The target is the Rap1a/Tai family immunity protein from Terasakiella pusilla.

Target sequence: MTVKILGAALLAATLTLGVTQDAAAQQKSNPFKTGGDLAHACAYYRADPSALTPLQLIQMSICTAYLSGATEMYATIDEDLKKKDICFPKNISFNNKGLANMYLNTAYEYPALAGFPLRDAVYNALSVNFPCEN

Starting minibinder sequence: NDADDEYILSIELDEENGLATLLVSRAFLGFVLDILRKHGLPADVRPDEDDPSGRWFIVEFYEN

In silico complex, binder last:
């Protein structure tokens, strides 16, 4: 009798017939946690607005919240930190559709973003699009 | 690090019944409810009882 019987319940899970970690993901049947999930939400900015359902409008708001929240945060933190990785032009003004398109274009150019955790995906998209010069 | 608070953990749509189920943070809850209110959609809102932090809410509504 081996870890396989234990893991027949668990080993499938851990190894992984699917155990607790995958079960936790199953408890949230459509998790929202990756750069790919964000790209899906942001893609509604490219659709005909008159055709969007309320849920799709909420997904657009999710896109706005993550992208607009991150740009606002990085615009207000220490200049030395911004100088290292993300440098916004002075007096820049963002519109929500523009941020969504920036993110989508970045996700297309760098498919690895789809697997990143949300914060890392947004950080990398901003650093690619607003790089600091020396 | 709570500076990167998540706004939503899950989105589910039961397409057969048109029932949307969202697991949203307290910080995003008002935004979601504002959209639903503007579209005349009543929603069921309750704390996620499996969340010990008290920060997560279940929002359910029918799209039609």
């Amino acid at each position: 009798m081996t870890v396989k019987i234990l893991g027949a319940a668990l080993l499938a899970a851990t190894l992984t017939l699917g155990v607790t970690q995958d079960a936790a993901a199953q408890q949230k049947s459509n998790p929202f946690k990756t750069g790919g999930d964000l790209a899906h939400a942001c893609a509604y900015y490219r659709a005909d607005p008159s055709a969007l359902t309320p849920l799709q409008l909420i997904q657009m708001s999710i896109c706005t919240a993550y992208l607009s929240g991150a740009t606002e945060m990085y615009a207000t933190i220490d200049e030395d930190l911004k100088k290292k990785d993300i440098c916004f032009p002075k007096n820049i003004s963002f519109n929500n559709k523009g941020l969504a398109n920036m993110y989508l274009n970045t996700a297309y150019e760098y498919p690895a973003l789809a697997g990143f955790p949300l914060r890392d995906a947004v950080y990398n998209a901003l650093s690619v699009n607003f790089p600091c010069e020396n | 690090n709570d500076a990167d608070d998540e706004y939503i953990l899950s989105i589910e749509l039961d397409e057969e019944n048109g029932l949307a189920t969202l697991l949203v943070s307290r910080a995003f809850l008002g935004f979601v409810l504002d959209i639903l209110r503007k579209h005349g959609l009543p929603a069921d809102v309750r704390p996620d009882e499996d969340d010990p932090s008290g920060r997560w809410f279940i929002v359910e509504f029918y799209e039609n």

The structures described here and the effect of each substitution are inferred from computational predictions, not measured.

What happens when F28S puts a serine in the binder's first helix?

The design ranks far worse than the start, which remains the running best. The F28 ring lies against S61, I62 and A65 on a target helix, and with serine the binder has no reliably predicted placement. A small polar side chain probably leaves too much of this largely nonpolar patch uncovered.

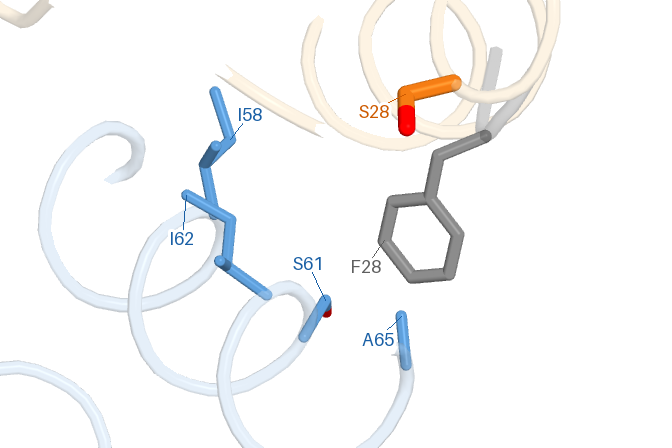
F28S beside target I58, S61, I62 and A65, with the old side chain in gray, the new one in orange and target residues in blue. Throughout, dashed lines are the polar contacts of just the one model drawn; the text follows the consensus of the predictions, so the two can differ.

How does the design respond to D4K, a charge reversal in the binder's N-terminal loop?

It ranks about the same, and D4 stays. Neither aspartate nor lysine holds a lasting contact with the target, which may be why the charge matters little. Elsewhere, binder L36 loses its contact with target I58 at no evident cost.

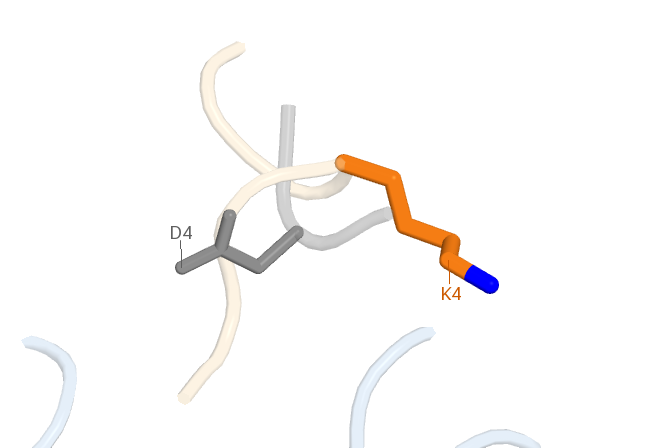
D4K, with the old binder overlaid on the new pose and no target residue near enough to draw.

What comes of V32L, which lengthens a side chain in the binder's first helix?

This variant ranks far worse and is dropped. V32 rests against target I58, whereas the leucine version yields no trustworthy model of the complex. Both residues are hydrophobic, so size or shape is the likely issue: binder L22, I35, L36 and F61 also gather around target I58 and may leave little spare room.

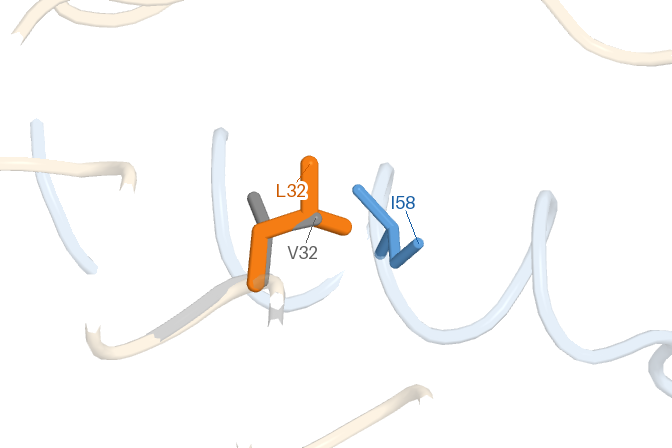
V32L near target I58, with the variant overlaid on the earlier design's pose.

And if E63D shortens an acidic side chain in the binder's C-terminal loop?

The result ranks better and becomes the running best. E63 makes a hydrogen bond to target T53. D63 keeps that bond, adds another to the backbone of target L55 and also lies against that leucine. Being one methylene shorter, aspartate seems to put its carboxylate in a better place at the start of a target helix, where backbone NH groups are typically free to donate hydrogen bonds.

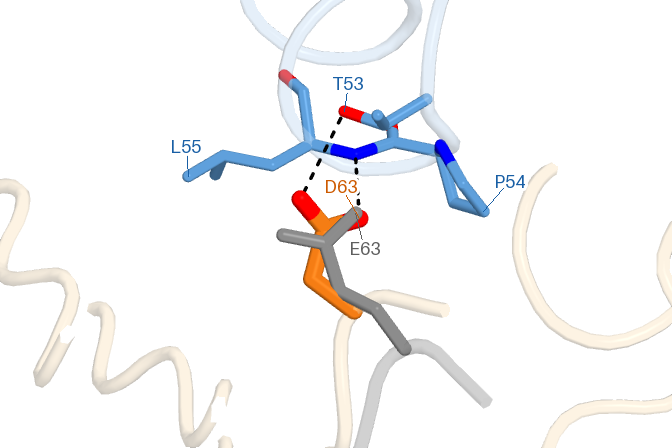
E63D with target T53, P54 and L55.

What does I11K do in the binder's first strand?

It ranks far worse, so isoleucine stays. I11 forms a backbone-to-backbone hydrogen bond with target N30 and nestles among target F32, L55 and Q59. With lysine, the prediction cannot place the binder with any certainty. The likely costs are burying a charge among mostly nonpolar neighbors and giving up the branched shape of isoleucine.

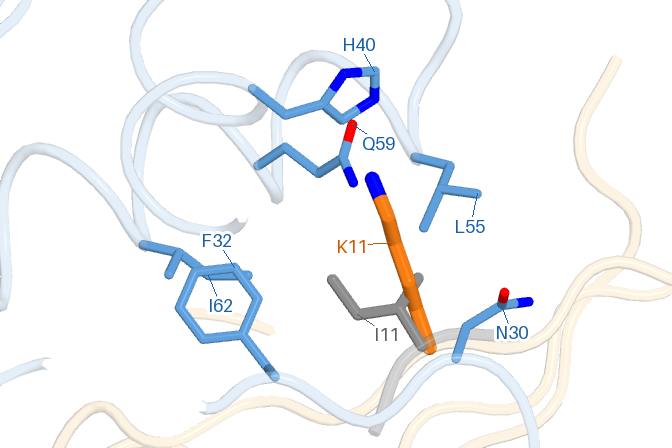
I11K overlaid on the earlier design's pose, with target N30, F32, H40, L55, Q59 and I62.

How does F61L fare, trading a ring for an aliphatic side chain in the binder's fourth strand?

Leucine ranks far worse and is not kept. F61 touches both L55 and I58 of the target, while the variant has no dependable bound arrangement. Hydrophobicity alone appears insufficient here, perhaps because it takes the reach and broad face of the ring to cover both residues.

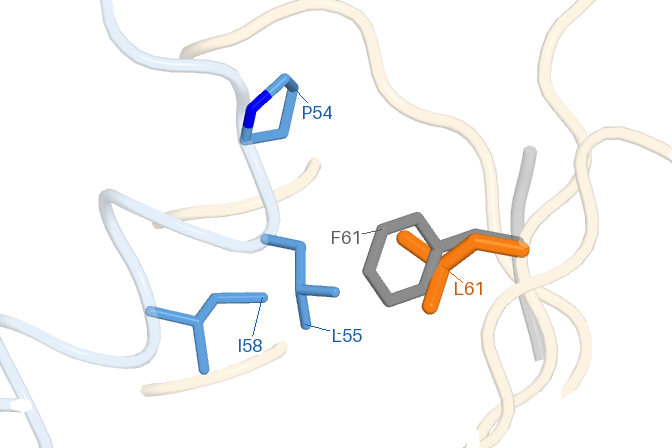
F61L overlaid on the earlier design's pose, with target P54, L55 and I58.

What follows when I8L swaps one isomer for another in the loop before the binder's first strand?

The design ranks far worse, leaving the running best unchanged. I8 sits against target F32 and I62. L8 only grazes F32 and no longer contacts I62, and the binder shifts on the target. Since the two side chains have about the same volume, the position of the branch seems to determine the fit.

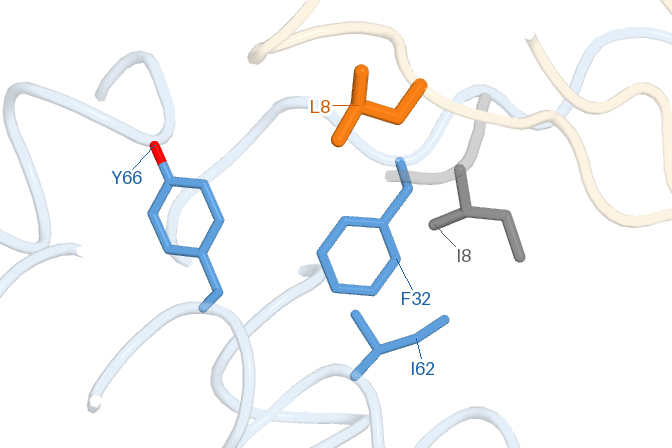
I8L with target F32, I62 and Y66.

Where does L41V, which trims a side chain in a binder loop, leave the design?

It ranks better, and L41V joins E63D in the running best. Valine contacts target P54 just as leucine does. Nearby, binder D63 gains close contact with target T53, while binder H39 loses touch with target P54. The smaller residue may let this end of the interface settle differently, though the contacts offer no clear explanation.

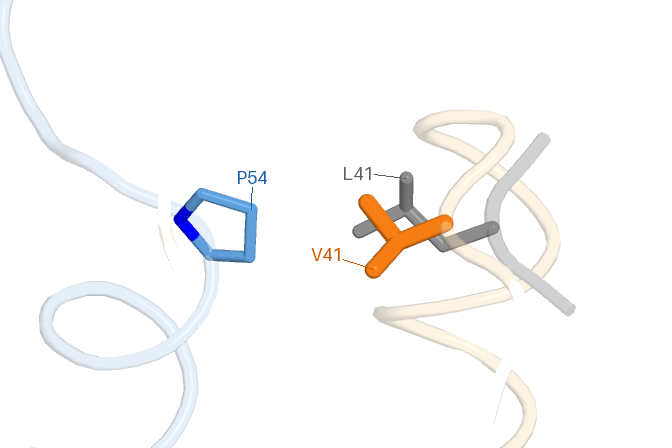
L41V beside target P54.

What is the effect of I11P, a proline in the binder's first strand?

This round's variant ranks far worse and is set aside. Proline still touches target L55, but the hydrogen bonding to target N30 and the contacts with target F32 and Q59 disappear. The binder moves: its Y7 no longer lies against target A65 and Y66, and its I8 leaves target I62. New contacts, from binder L22 to target L55 and from binder F31 to target I62 and A65, do not compensate. Proline lacks a backbone NH and constrains the chain, which probably disrupts pairing with the target loop.

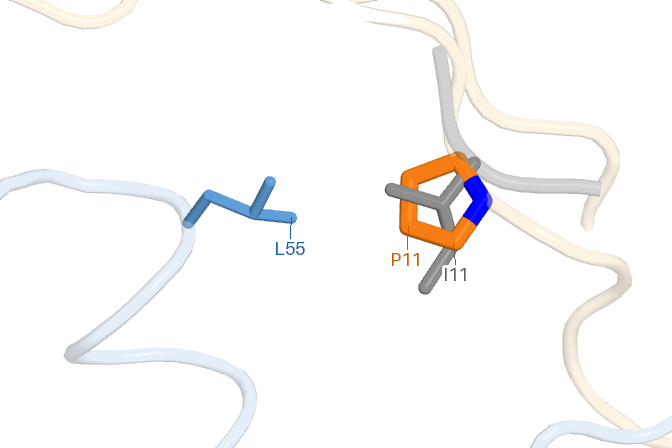
I11P beside target L55, with the old binder overlaid on the new pose.

What if D63N removes a charge from the binder's C-terminal loop?

Asparagine ranks worse, so D63 is retained. N63 makes the same hydrogen bonds to target T53 and the L55 backbone and touches both residues, and binder F61 gains a contact with target P54. These contacts do not explain the drop. A neutral amide may be a weaker acceptor than a carboxylate, but that inference is tentative.

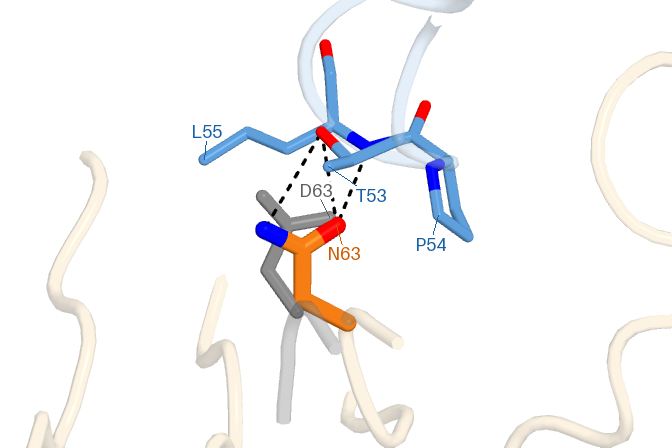
D63N with target T53, P54 and L55.

How does E12Y turn out, placing an aromatic residue in the binder's first strand?

The ranking hardly moves, and the substitution is not carried forward. E12 only brushes target Q27, S29 and N30, whereas tyrosine leans on target K28 and S29. A salt bridge also appears between binder E6 and target R119. Extra contacts evidently need not improve a design, perhaps because these lie outside the hydrophobic center of the interface.

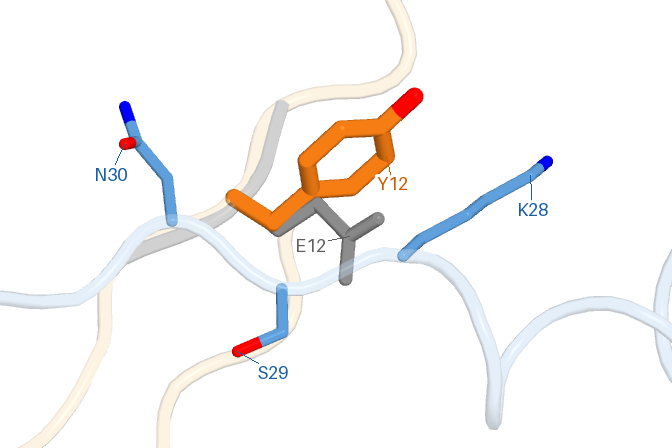
E12Y with target K28, S29 and N30, the old binder overlaid on the new pose.

What happens when F31Q brings a polar side chain into the binder's first helix?

The design ranks better, and the running best now carries F31Q too. F31 has no consistent contact with the target, but Q31 forms a hydrogen bond with target S61. An amide suits a serine hydroxyl because it can either donate or accept. The gain plausibly comes from exchanging an underused hydrophobic ring for a group with a specific partner.

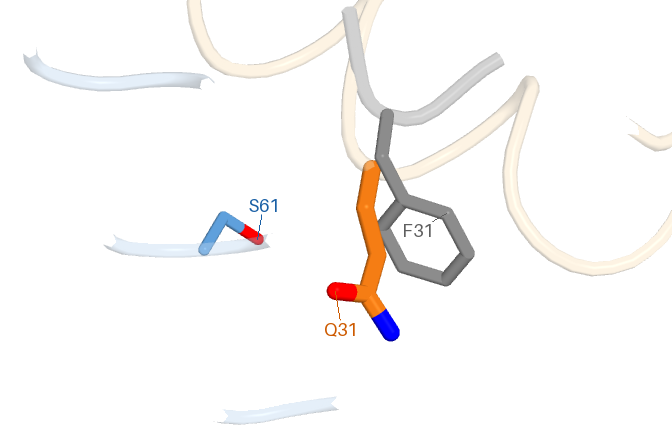
F31Q beside target S61.

And I11V, which takes a single carbon from a side chain in the binder's first strand?

Valine ranks far worse and is discarded. It touches target P31 and L55, but lacks isoleucine's contacts with target F32 and Q59 and its backbone bond to target N30. The binder is repositioned, and although its L22 reaches target L55, it loses the hydrogen bonds from its Y7 to target Y66 and its L9 to target F32, along with the contact from its F28 to target A65. Taken with lysine and proline, this suggests that the full isoleucine side chain helps hold the strand in place.

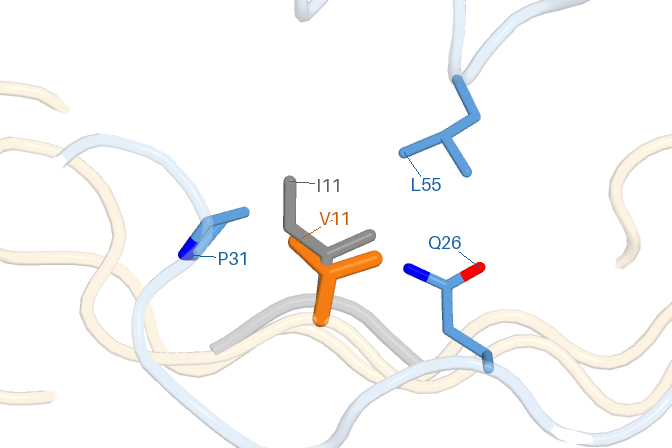
I11V with target Q26, P31 and L55, the old binder overlaid on the new pose.

What does E12R change by reversing a charge in the binder's first strand?

The variant ranks about level with the running best, which keeps E12. Glutamate makes only glancing contact with target residues Q27 through N30, while arginine forms a hydrogen bond to the Q27 backbone. As with tyrosine, the added interaction seems to count for little, possibly because it is exposed to water.

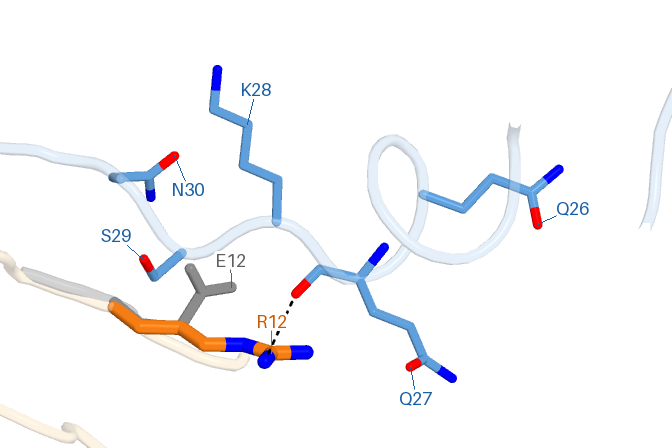
E12R with target Q26, Q27, K28, S29 and N30.

How does D2E, a longer acid near the binder's N-terminus, compare?

There is no appreciable change in rank, and D2 remains. Neither residue engages the target in a sustained way, so the extra methylene probably has nothing to act on.

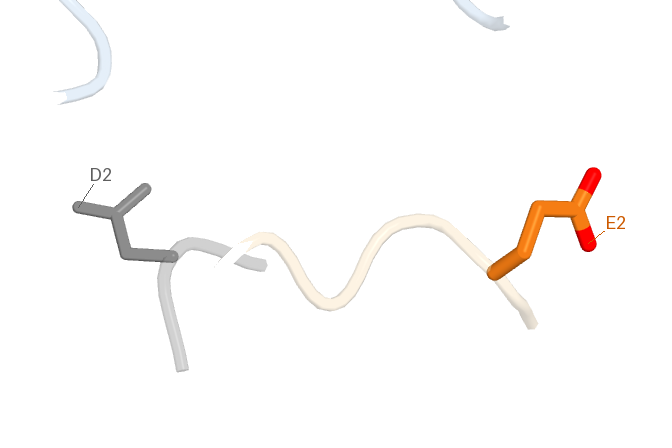
D2E, with the old binder overlaid on the new pose and no target residue within drawing range.

What does D63N do in the binder's C-terminal loop now that Q31 is present?

This time it ranks about the same, and D63 stays. Asparagine preserves the hydrogen bonds to target T53 and the L55 backbone and still lies against L55, though it fits less closely against T53. Any advantage of the charge therefore seems to depend on context or to be uncertain. What aspartate and asparagine consistently share is a length that allows both hydrogen bonds.

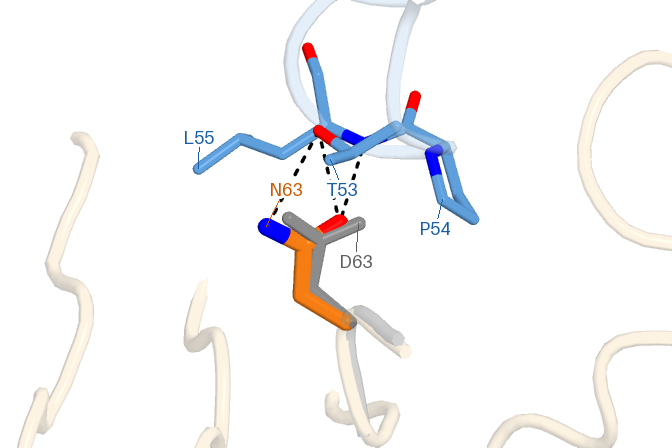
D63N beside target T53, P54 and L55.

What comes of N64W, a tryptophan at the binder's C-terminus?

It ranks far worse and is not adopted. N64 has no stable target contact, whereas W64 lies against target L55 and makes a backbone hydrogen bond to target T53. Meanwhile, binder I11 loses target F32, binder F61 loses target L55, and binder Q31 loses its bond to target S61. The bulky ring may compete for L55 and unsettle more valuable interactions.

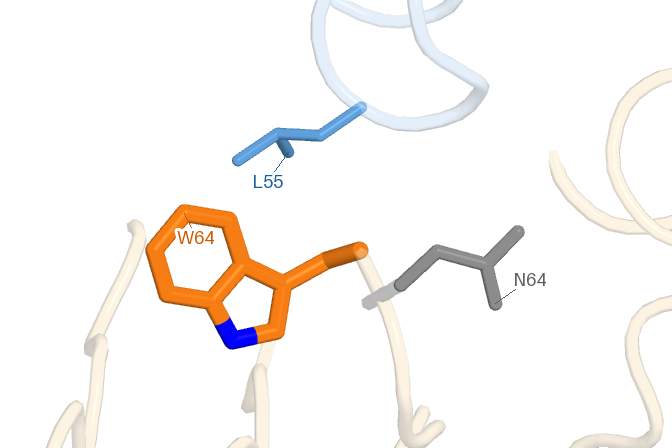
N64W beside target L55, with the old binder overlaid on the new pose.

Which design ranks best overall?

It is the one combining F31Q, L41V and E63D, which ranks far better than the start and has a confidently predicted interface.

Its sequence: NDADDEYILSIELDEENGLATLLVSRAFLGQVLDILRKHGVPADVRPDEDDPSGRWFIVEFYDN

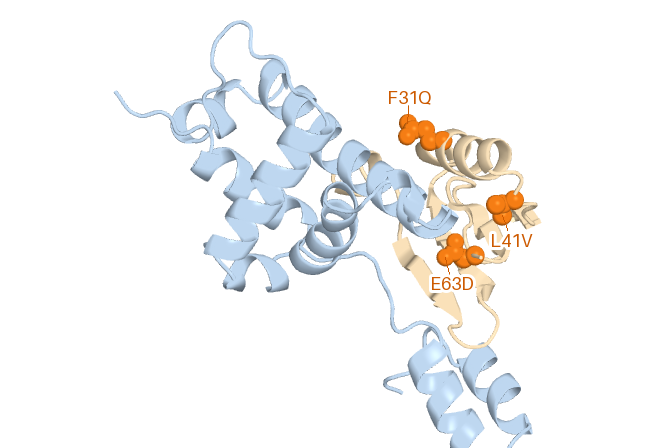
The whole final complex, with the target in pale blue, the binder in pale orange and the side chains that differ from the start as orange spheres.

What does this target want from a binder?

The predictions favor closely fitted hydrophobic side chains over target F32, L55, I58, I62 and A65. On the binder, that means isoleucine at 8 and 11, phenylalanine at 28 and 61, and valine at 32. Backbone hydrogen bonds from binder L9 and I11 to target F32 and N30 accompany this packing, as do contacts from binder Y7, L13, L22, I35, L36 and H39, where no alternatives are tested.

Around that core, the predictions favor a glutamine at binder position 31 to meet target S61, a compact valine at 41 beside target P54, and a short hydrogen bond acceptor at 63 for target T53 and the L55 backbone, with aspartate matching or beating asparagine. The substitutions tried at binder positions 2, 4 and 12 make little difference. The predictions argue against shrinking, lengthening or rebranching the core side chains, putting lysine or proline at binder position 11, and adding a bulky ring at 64.